Mutations in a minibinder designed against a Weeksellaceae DUF6630 protein

The target is a DUF6630 domain-containing protein from Weeksellaceae, and the sequence used may represent a single domain. The site is an acid-rich surface of loops and adjoining helical residues. All structures and binding outcomes here are computed predictions, and none has been measured.

Target sequence: MSEQEKIGYISLVKLCLRPNRQNDLSSFFDHLRDYSKDEDYMTTLNYVMEYSDKQNLFFIMVLDWKQDIETLQWRLSNSLSNNFDLAIELPNPKNYEQTASVAFDNIFEDYDKPLRNNGLQMGFIDTQSDEYVIFVHKIDDKEKVESAVEKIGYKYHEK

Starting binder, 63 residues: RRRPRILRMFRMPRPPDPNIRYFLAELSDGSYAYIIRYIDRGTYDAVRISKDTFEALYALWRA

Structure prediction before any mutation:
Amino acid sequence: MSEQEKIGYISLVKLCLRPNRQNDLSSFFDHLRDYSKDEDYMTTLNYVMEYSDKQNLFFIMVLDWKQDIETLQWRLSNSLSNNFDLAIELPNPKNYEQTASVAFDNIFEDYDKPLRNNGLQMGFIDTQSDEYVIFVHKIDDKEKVESAVEKIGYKYHEK
Amino acid sequence: RRRPRILRMFRMPRPPDPNIRYFLAELSDGSYAYIIRYIDRGTYDAVRISKDTFEALYALWRA
Repeated sequence: MSEQEKIGYISLVKLCLRPNRQNDLSSFFDHLRDYSKDEDYMTTLNYVMEYSDKQNLFFIMVLDWKQDIETLQWRLSNSLSNNFDLAIELPNPKNYEQTASVAFDNIFEDYDKPLRNNGLQMGFIDTQSDEYVIFVHKIDDKEKVESAVEKIGYKYHEK
Repeated sequence: RRRPRILRMFRMPRPPDPNIRYFLAELSDGSYAYIIRYIDRGTYDAVRISKDTFEALYALWRA
């Protein structure tokens, strides 16, 4: 992992993760091999998302395009409670068709709206693929978040 | 030893096992790879595949 990429990941951690979990993830980055150069068929971002998932950090999270809406709600609810100390009423997944996935029209917009009403929003990392890589951040941190995502080699998007 | 860079990775939707992930990759030299990630072991298998095999697998995942 290049020094610029490391700075970008550390910035995202500081902006999006509870302070008492930030040191653990910083240690992870210090020991992470540079898999992006050679000898590896995995990306640094995938390793970060795996670690986040295994440690229940609810930090940078992936959803595939068939992902159920219950998982989206669960991931957001836990990210809010664990990293922002908030319990925000989110849309009930049962209000949608039983076959609906997160890729359906307006799903992400519907879940983003209550976050914005509380000074937060979803951010997206564009992997140029058919997956969704999401995280929660403060609206006021958008410019810092966008800069950090560019440092790790991707483009930032919002809804 | 030099290996081409990953340009894009695609993940199999609705993975059938919580400890296994399946990926397809487009590489910088115009080749393709199929990757099986074993999350619980921290290892993976990767194999180079033809463009035709890549397209067939991706179409199956999108079905």

One side of the site spans target D38 to E50, including the exposed Y41 and M42. The rest comprises target loops D64 to D68 and Q128 to E131. The binder has four strands and a C-terminal helix. Mutations always refer to the binder, and each step is applied to the best design so far.

Step 1, R11M and P15D — predicted effect: strongly unfavorable for binding. In the first strand, R11 hydrogen-bonds to target N46, lies against V62 and D64, and forms a salt bridge with E131. Methionine cannot supply that charge, while D15 puts an acid where a loop proline grazed target D64. Either could contribute, but the variant has no reliable pose to inspect.

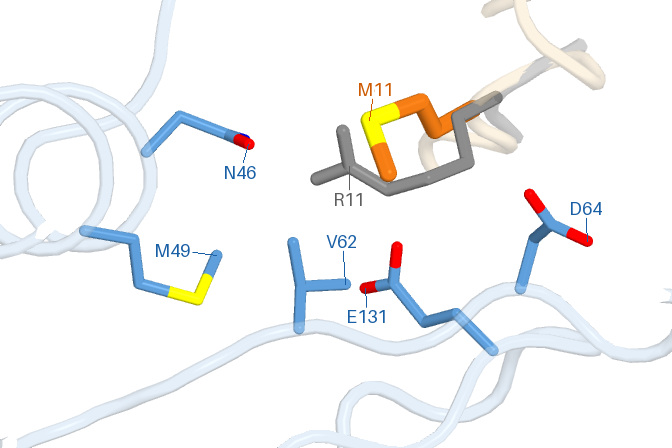
R11M overlaid on the earlier pose near target N46, D64 and E131, with the old side chain gray, the new one orange and target residues blue. Dashes in these pictures mark polar contacts in a single prediction; the text goes by what most predictions agree on, which may be fewer bonds.

Benchmarked against the best design so far, the M9Y and P13H variant of step 2 ranks far lower for predicted binding. M9 rests on target M42 and T43, and the loop residue P13 on target D64 and K66. Tyrosine may be too bulky, and histidine may loosen the loop, although the model cannot place this variant with confidence.

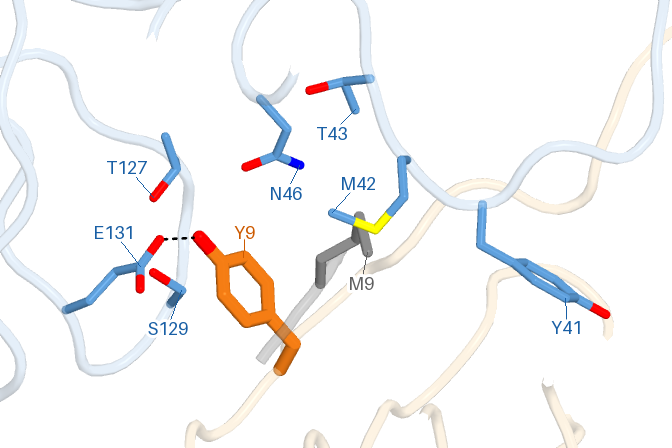
M9Y near target M42, T43 and S129.

Under I35F and Y44W, in step 3, predicted binding is much worse. Both original strand residues touch target Y41, and Y44 also hydrogen-bonds to target D40 and the backbone of E39 and Y41. No dependable pose emerges. Larger rings may crowd this cluster, and tryptophan lacks the tyrosine hydroxyl.

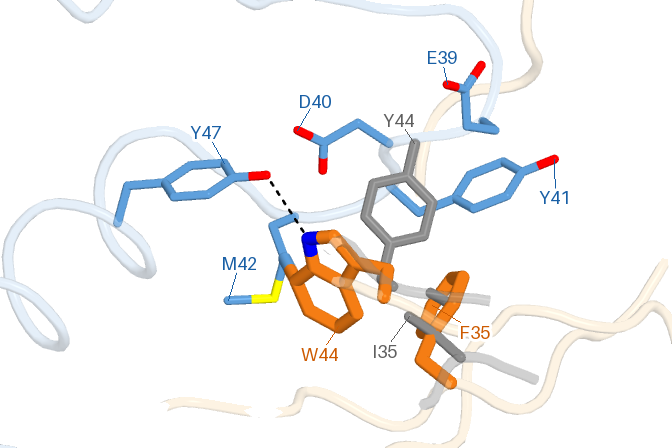
Y44W and I35F beside target E39, D40, Y41 and M42.

Step 4, F10L and L27I — predicted effect: strongly unfavorable for binding. F10 in the first strand lies against target S129, while L27 in the second only brushes target Y41. These modest contacts do not explain why the pose becomes uncertain.

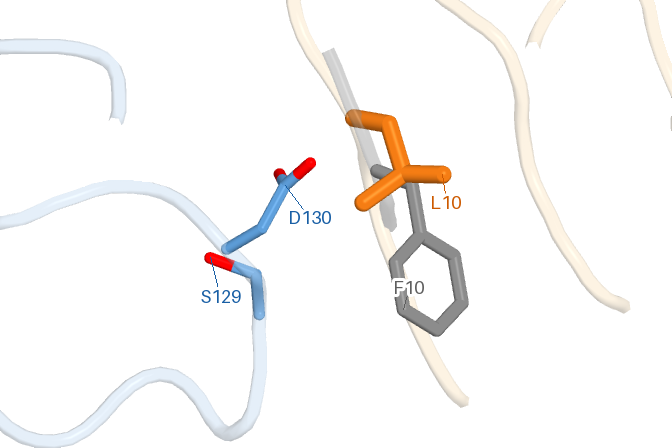
F10L beside target S129 and D130.

In step 5, the R37S and W61F variant ranks far below the best design so far for predicted binding. R37, in the third strand, lies across target M42 and Y47 and pairs with E50; serine offers only a hydrogen bond to Y47. Helix position 61 loses its faint contact with target W65 and K66. The binder shifts, and its R11 and R21 now pair with target E50, suggesting that R37 helped set the original orientation.

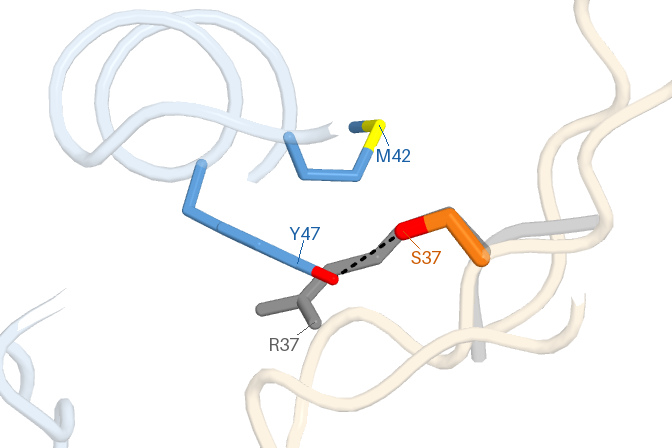
R37S near target M42 and Y47, with the old binder overlaid on the new pose.

Under R5I and R11K, in step 6, modelled binding is much worse, and the placement is unreliable. Loop residue R5 has no stable target contact. Lysine keeps the charge at position 11 but may not bridge target N46 and E131 as arginine's broader head does.

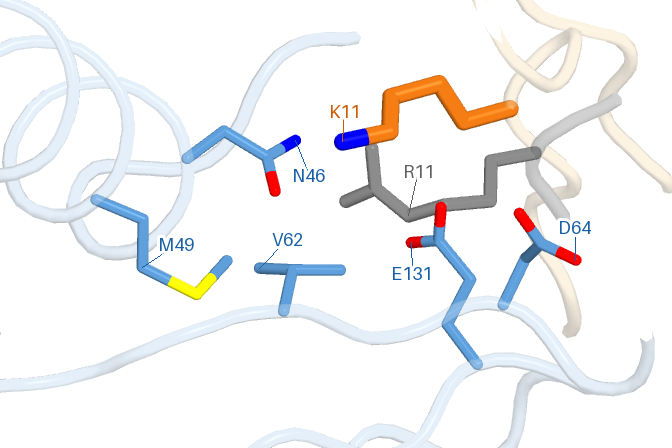
R11K among target N46, D64 and E131.

Step 7, R3D and R14E — predicted effect: strongly unfavorable for binding. Loop residue R3 lies along target E39, D40 and Y41, while R14 hydrogen-bonds with target D64 and K66. Reversing both charges beside an acidic surface plausibly causes repulsion, though no trustworthy pose is available to show it.

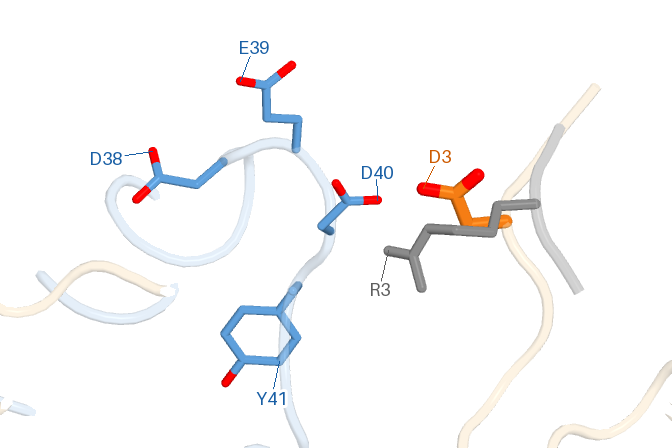
R3D beside target D38, E39, D40 and Y41.

Against the best design so far, the R8F and Y44K variant of step 8 ranks far lower for predicted binding and has no well-defined pose. R8 in the first strand touches target Q128. Lysine at 44 might seem suited to the nearby acids, but it removes the ring that lies on target Y41 and M42.

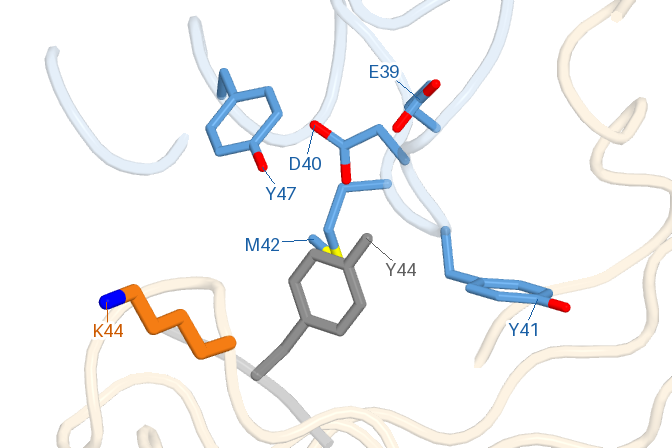
Y44K overlaid on the earlier pose near target E39, D40, Y41 and M42.

Under R48P and A63D, in step 9, predicted binding is much worse, with no confident placement. R48 hydrogen-bonds to target Y41, and the backbone of the terminal A63 to target K66. Proline removes the former bond and may distort the fourth strand; the contacts say little about the aspartate.

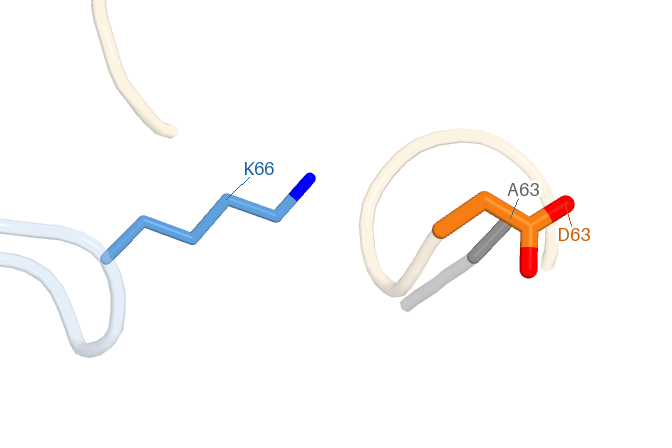
A63D beside target K66.

Step 10, R8F and R11F — predicted effect: unfavorable for binding. F8 touches target S129 as well as Q128. F11 gives up arginine's polar contacts, lies on target S129 and E131, and hydrogen-bonds through its backbone to D130. Binder M9 gains backbone pairing with target Q128 and D130 but loses T43, while binder I6 loses target M42 and T43. The strand appears to trade one side of the site for the other.

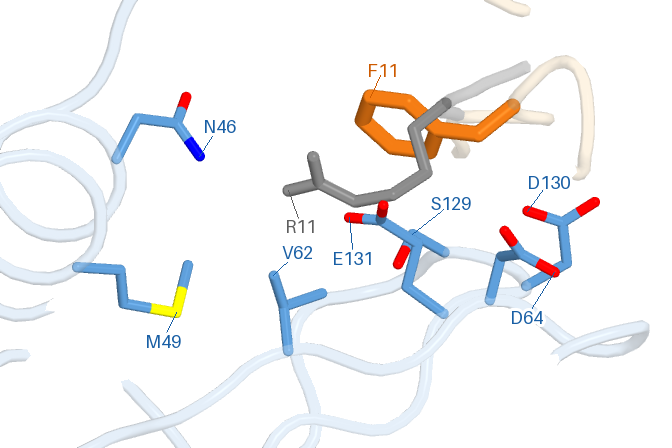
R11F near target N46, S129, D130 and E131.

The R8K and I39V variant of step 11 ranks lower for predicted binding than the best design so far. K8 scarcely reaches target Q128, on which arginine rested. In its loop, V39 keeps the contacts with target E50 and K54 and adds a backbone hydrogen bond to K54. The shorter side chains may fit less closely.

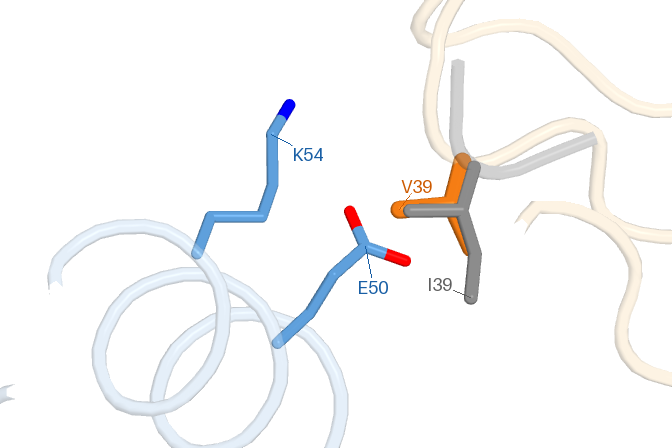
I39V beside target E50 and K54.

Under R5K and F23T, in step 12, computed binding is much worse, and the pose is uncertain. R5 has no lasting target contact, whereas F23 in the second strand rests on target M42. Losing that ring, which suits the nonpolar methionine, is the likelier cause.

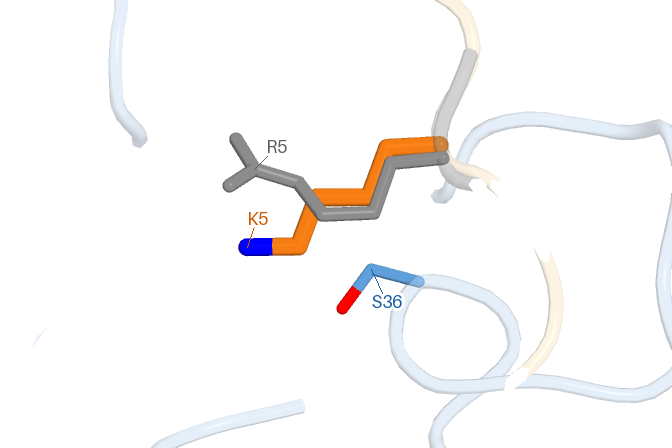
R5K overlaid on the earlier pose near target S36.

Step 13, F23I and R37F — predicted effect: strongly unfavorable for binding. I23 leaves target M42 and only grazes E50. F37 still covers target M42, Y47 and E50 but cannot form a salt bridge. The binder shifts, losing contacts with target T43, which suggests that nonpolar coverage alone does not hold it in place. The starting design remains the best so far.

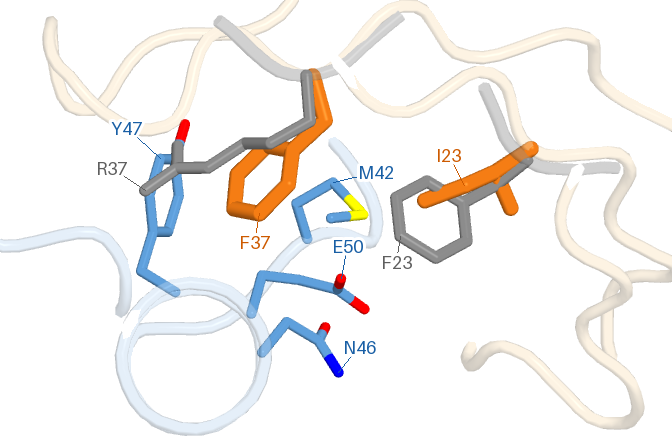
R37F and F23I near target M42, Y47 and E50, with the old binder overlaid on the new pose.

Benchmarked against the best design so far, the I6V and M9Q variant of step 14 ranks higher for predicted binding. The smaller loop residue V6 keeps target Y41 and T43 but releases M42. Q9 exchanges methionine's packing for hydrogen bonds to target N46 and the backbone of Y41, retaining its backbone bond to S129. Binder F23 gains contact with target N46, while binder Y44 loses its bond to the target Y41 backbone. A slim amide seems to suit this polar spot, although neither mutation is tested alone. Both are carried forward.

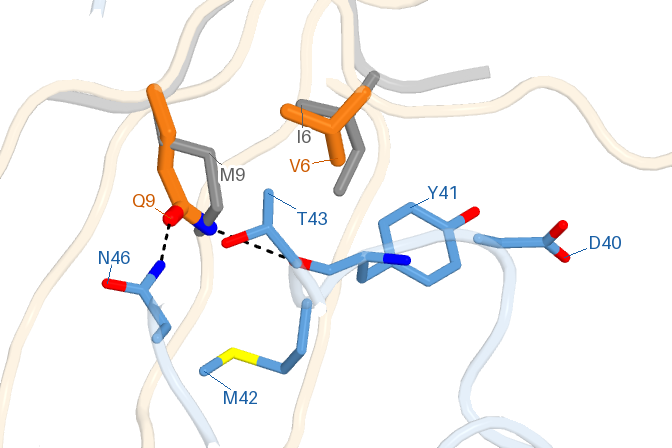
M9Q and I6V near target Y41, M42, T43 and N46.

Under F23Q and R62F, in step 15, predicted binding is much worse, and no reliable pose is found. F23 now touches target M42 and N46, while the helix residue R62 lies on target W65 and pairs with D130. The variant removes both a nonpolar contact and a salt bridge, and either may matter.

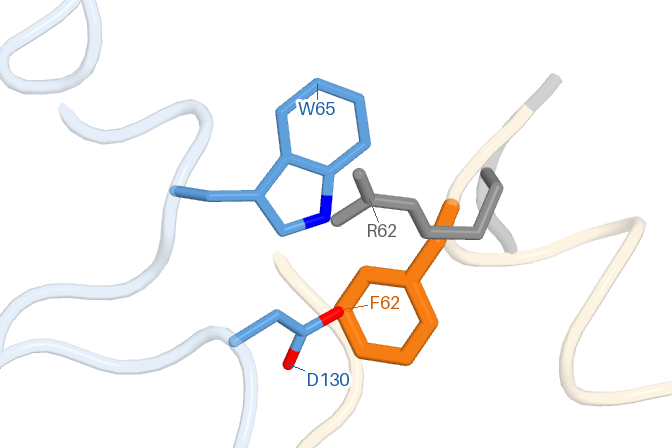
R62F overlaid on the earlier pose near target W65 and D130.

Step 16, R11F and G42D — predicted effect: favorable for binding. F11 replaces arginine's polar contacts with packing on target E131 and a backbone bond to D130. Binder D42, in the fourth strand, just reaches target Y47, where glycine made no stable contact. Binder Q9 exchanges its bond to target S129 for backbone pairing with Q128 and D130, and binder F10 settles on D130. Binder V6 loses target T43, and binder R8 loses target Q128.

R11F accompanied similar pairing in step 10, with a worse prediction. Q9 may now preserve a hold on target Y41 and N46 as the strand moves, but the variants also differ at positions 6, 8 and 42. R11F and G42D are both carried forward.

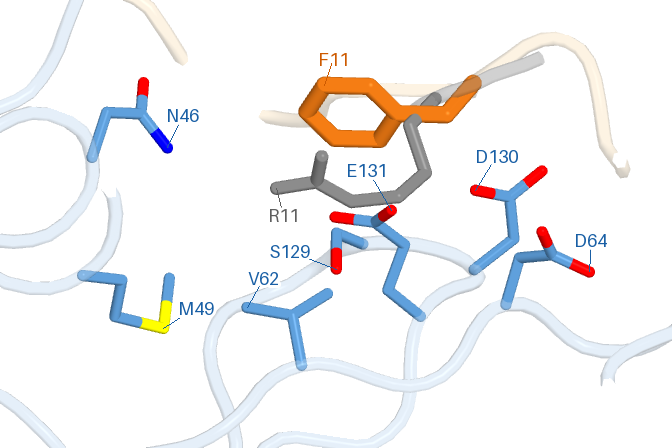
R11F among target N46, S129, D130 and E131.

Relative to this new best design so far, the F11L and I35E variant of step 17 ranks far lower for predicted binding and cannot be placed confidently. Leucine removes the flat ring lying on target E131. Glutamate brings a charge to the nonpolar contact between I35 and target Y41, where it is probably costly to bury.

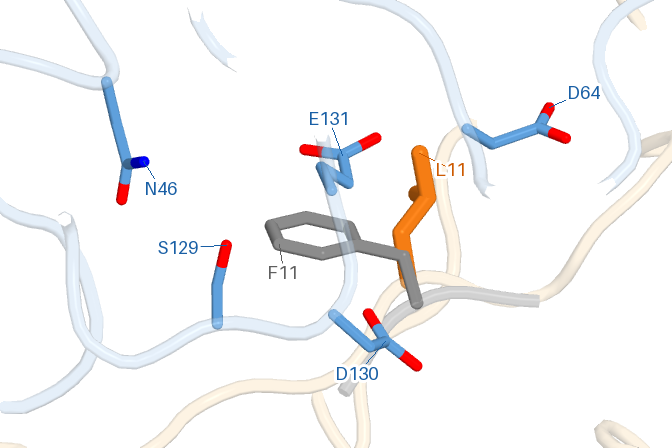
F11L overlaid on the earlier pose near target S129, D130 and E131.

Under K51E and D52E, in step 18, predicted binding is essentially unaffected. Neither helix position makes steady target contact before or after, which probably explains why added negative charge is tolerated. Binder R37 loses contact with target Y47, and the mutations are not kept.

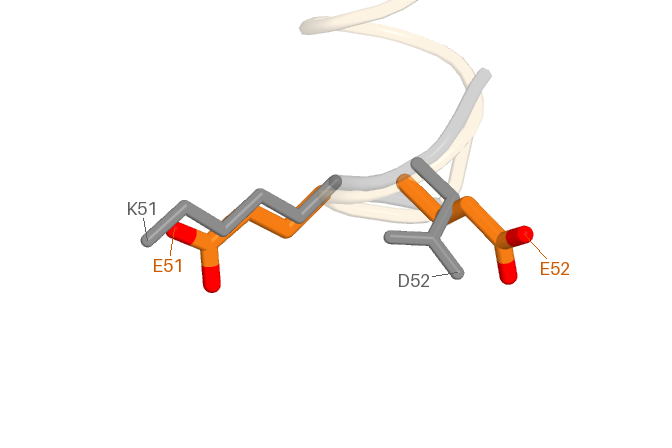
K51E and D52E, with no target residue close enough to be drawn.

Step 19, P13A and R37E — predicted effect: strongly unfavorable for binding. P13 rests on target W65 and K66, whereas alanine only skims W65. E37 loses all of arginine's stable contacts, plausibly because target E50 repels it. The pose shifts, and binder I39, Y44 and A63 lose contacts with target E50, M42 and K66, respectively.

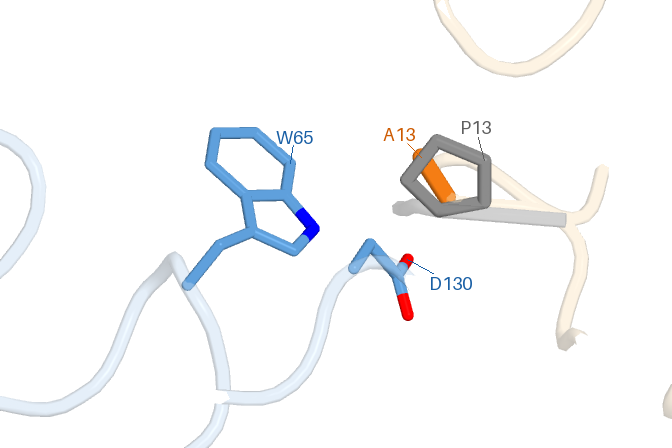
P13A near target W65 and D130, with the old binder overlaid on the new pose.

The best design overall is that of step 16, carrying I6V, M9Q, R11F and G42D. It ranks far above the start for predicted binding, and its interface is modelled with confidence.

Final binder: RRRPRVLRQFFMPRPPDPNIRYFLAELSDGSYAYIIRYIDRDTYDAVRISKDTFEALYALWRA

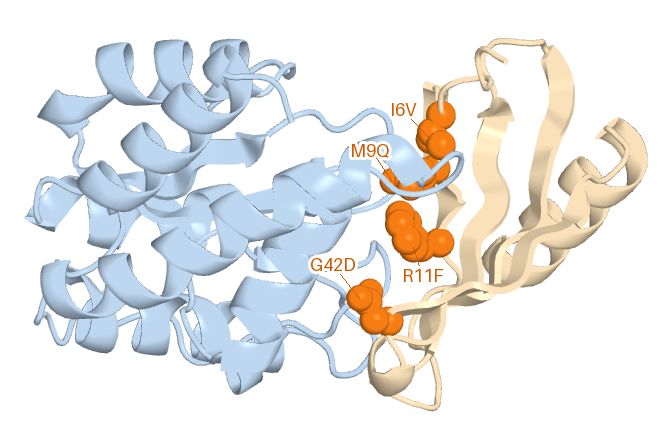
The final complex, with the target pale blue, the binder pale orange and side chains that differ from the start as orange spheres.

Because the mutations come in pairs, preferences at single positions remain inferences. The predictions favor a largely nonpolar cradle around target Y41 and M42, built from binder V6, F23, L27, A33, I35, Y44 and A46, with R48 hydrogen-bonding to target Y41. They favor a glutamine at binder position 9 that reaches target N46 and the Y41 backbone while its own backbone pairs with target Q128 and D130. In that setting, phenylalanines at 10 and 11 lie on target D130 and E131.

At the edges, the predictions favor arginines at binder positions 3 and 37, facing target D40 and E50, and retention of P13, R14 and R62 along target D64 to K66. They argue against placing acids at binder positions 3, 14, 35 and 37, enlarging the residues around target Y41, or removing the rings of binder F23 and Y44. Added negative charge appears tolerable at binder positions with little or no target contact, such as 42 and 51.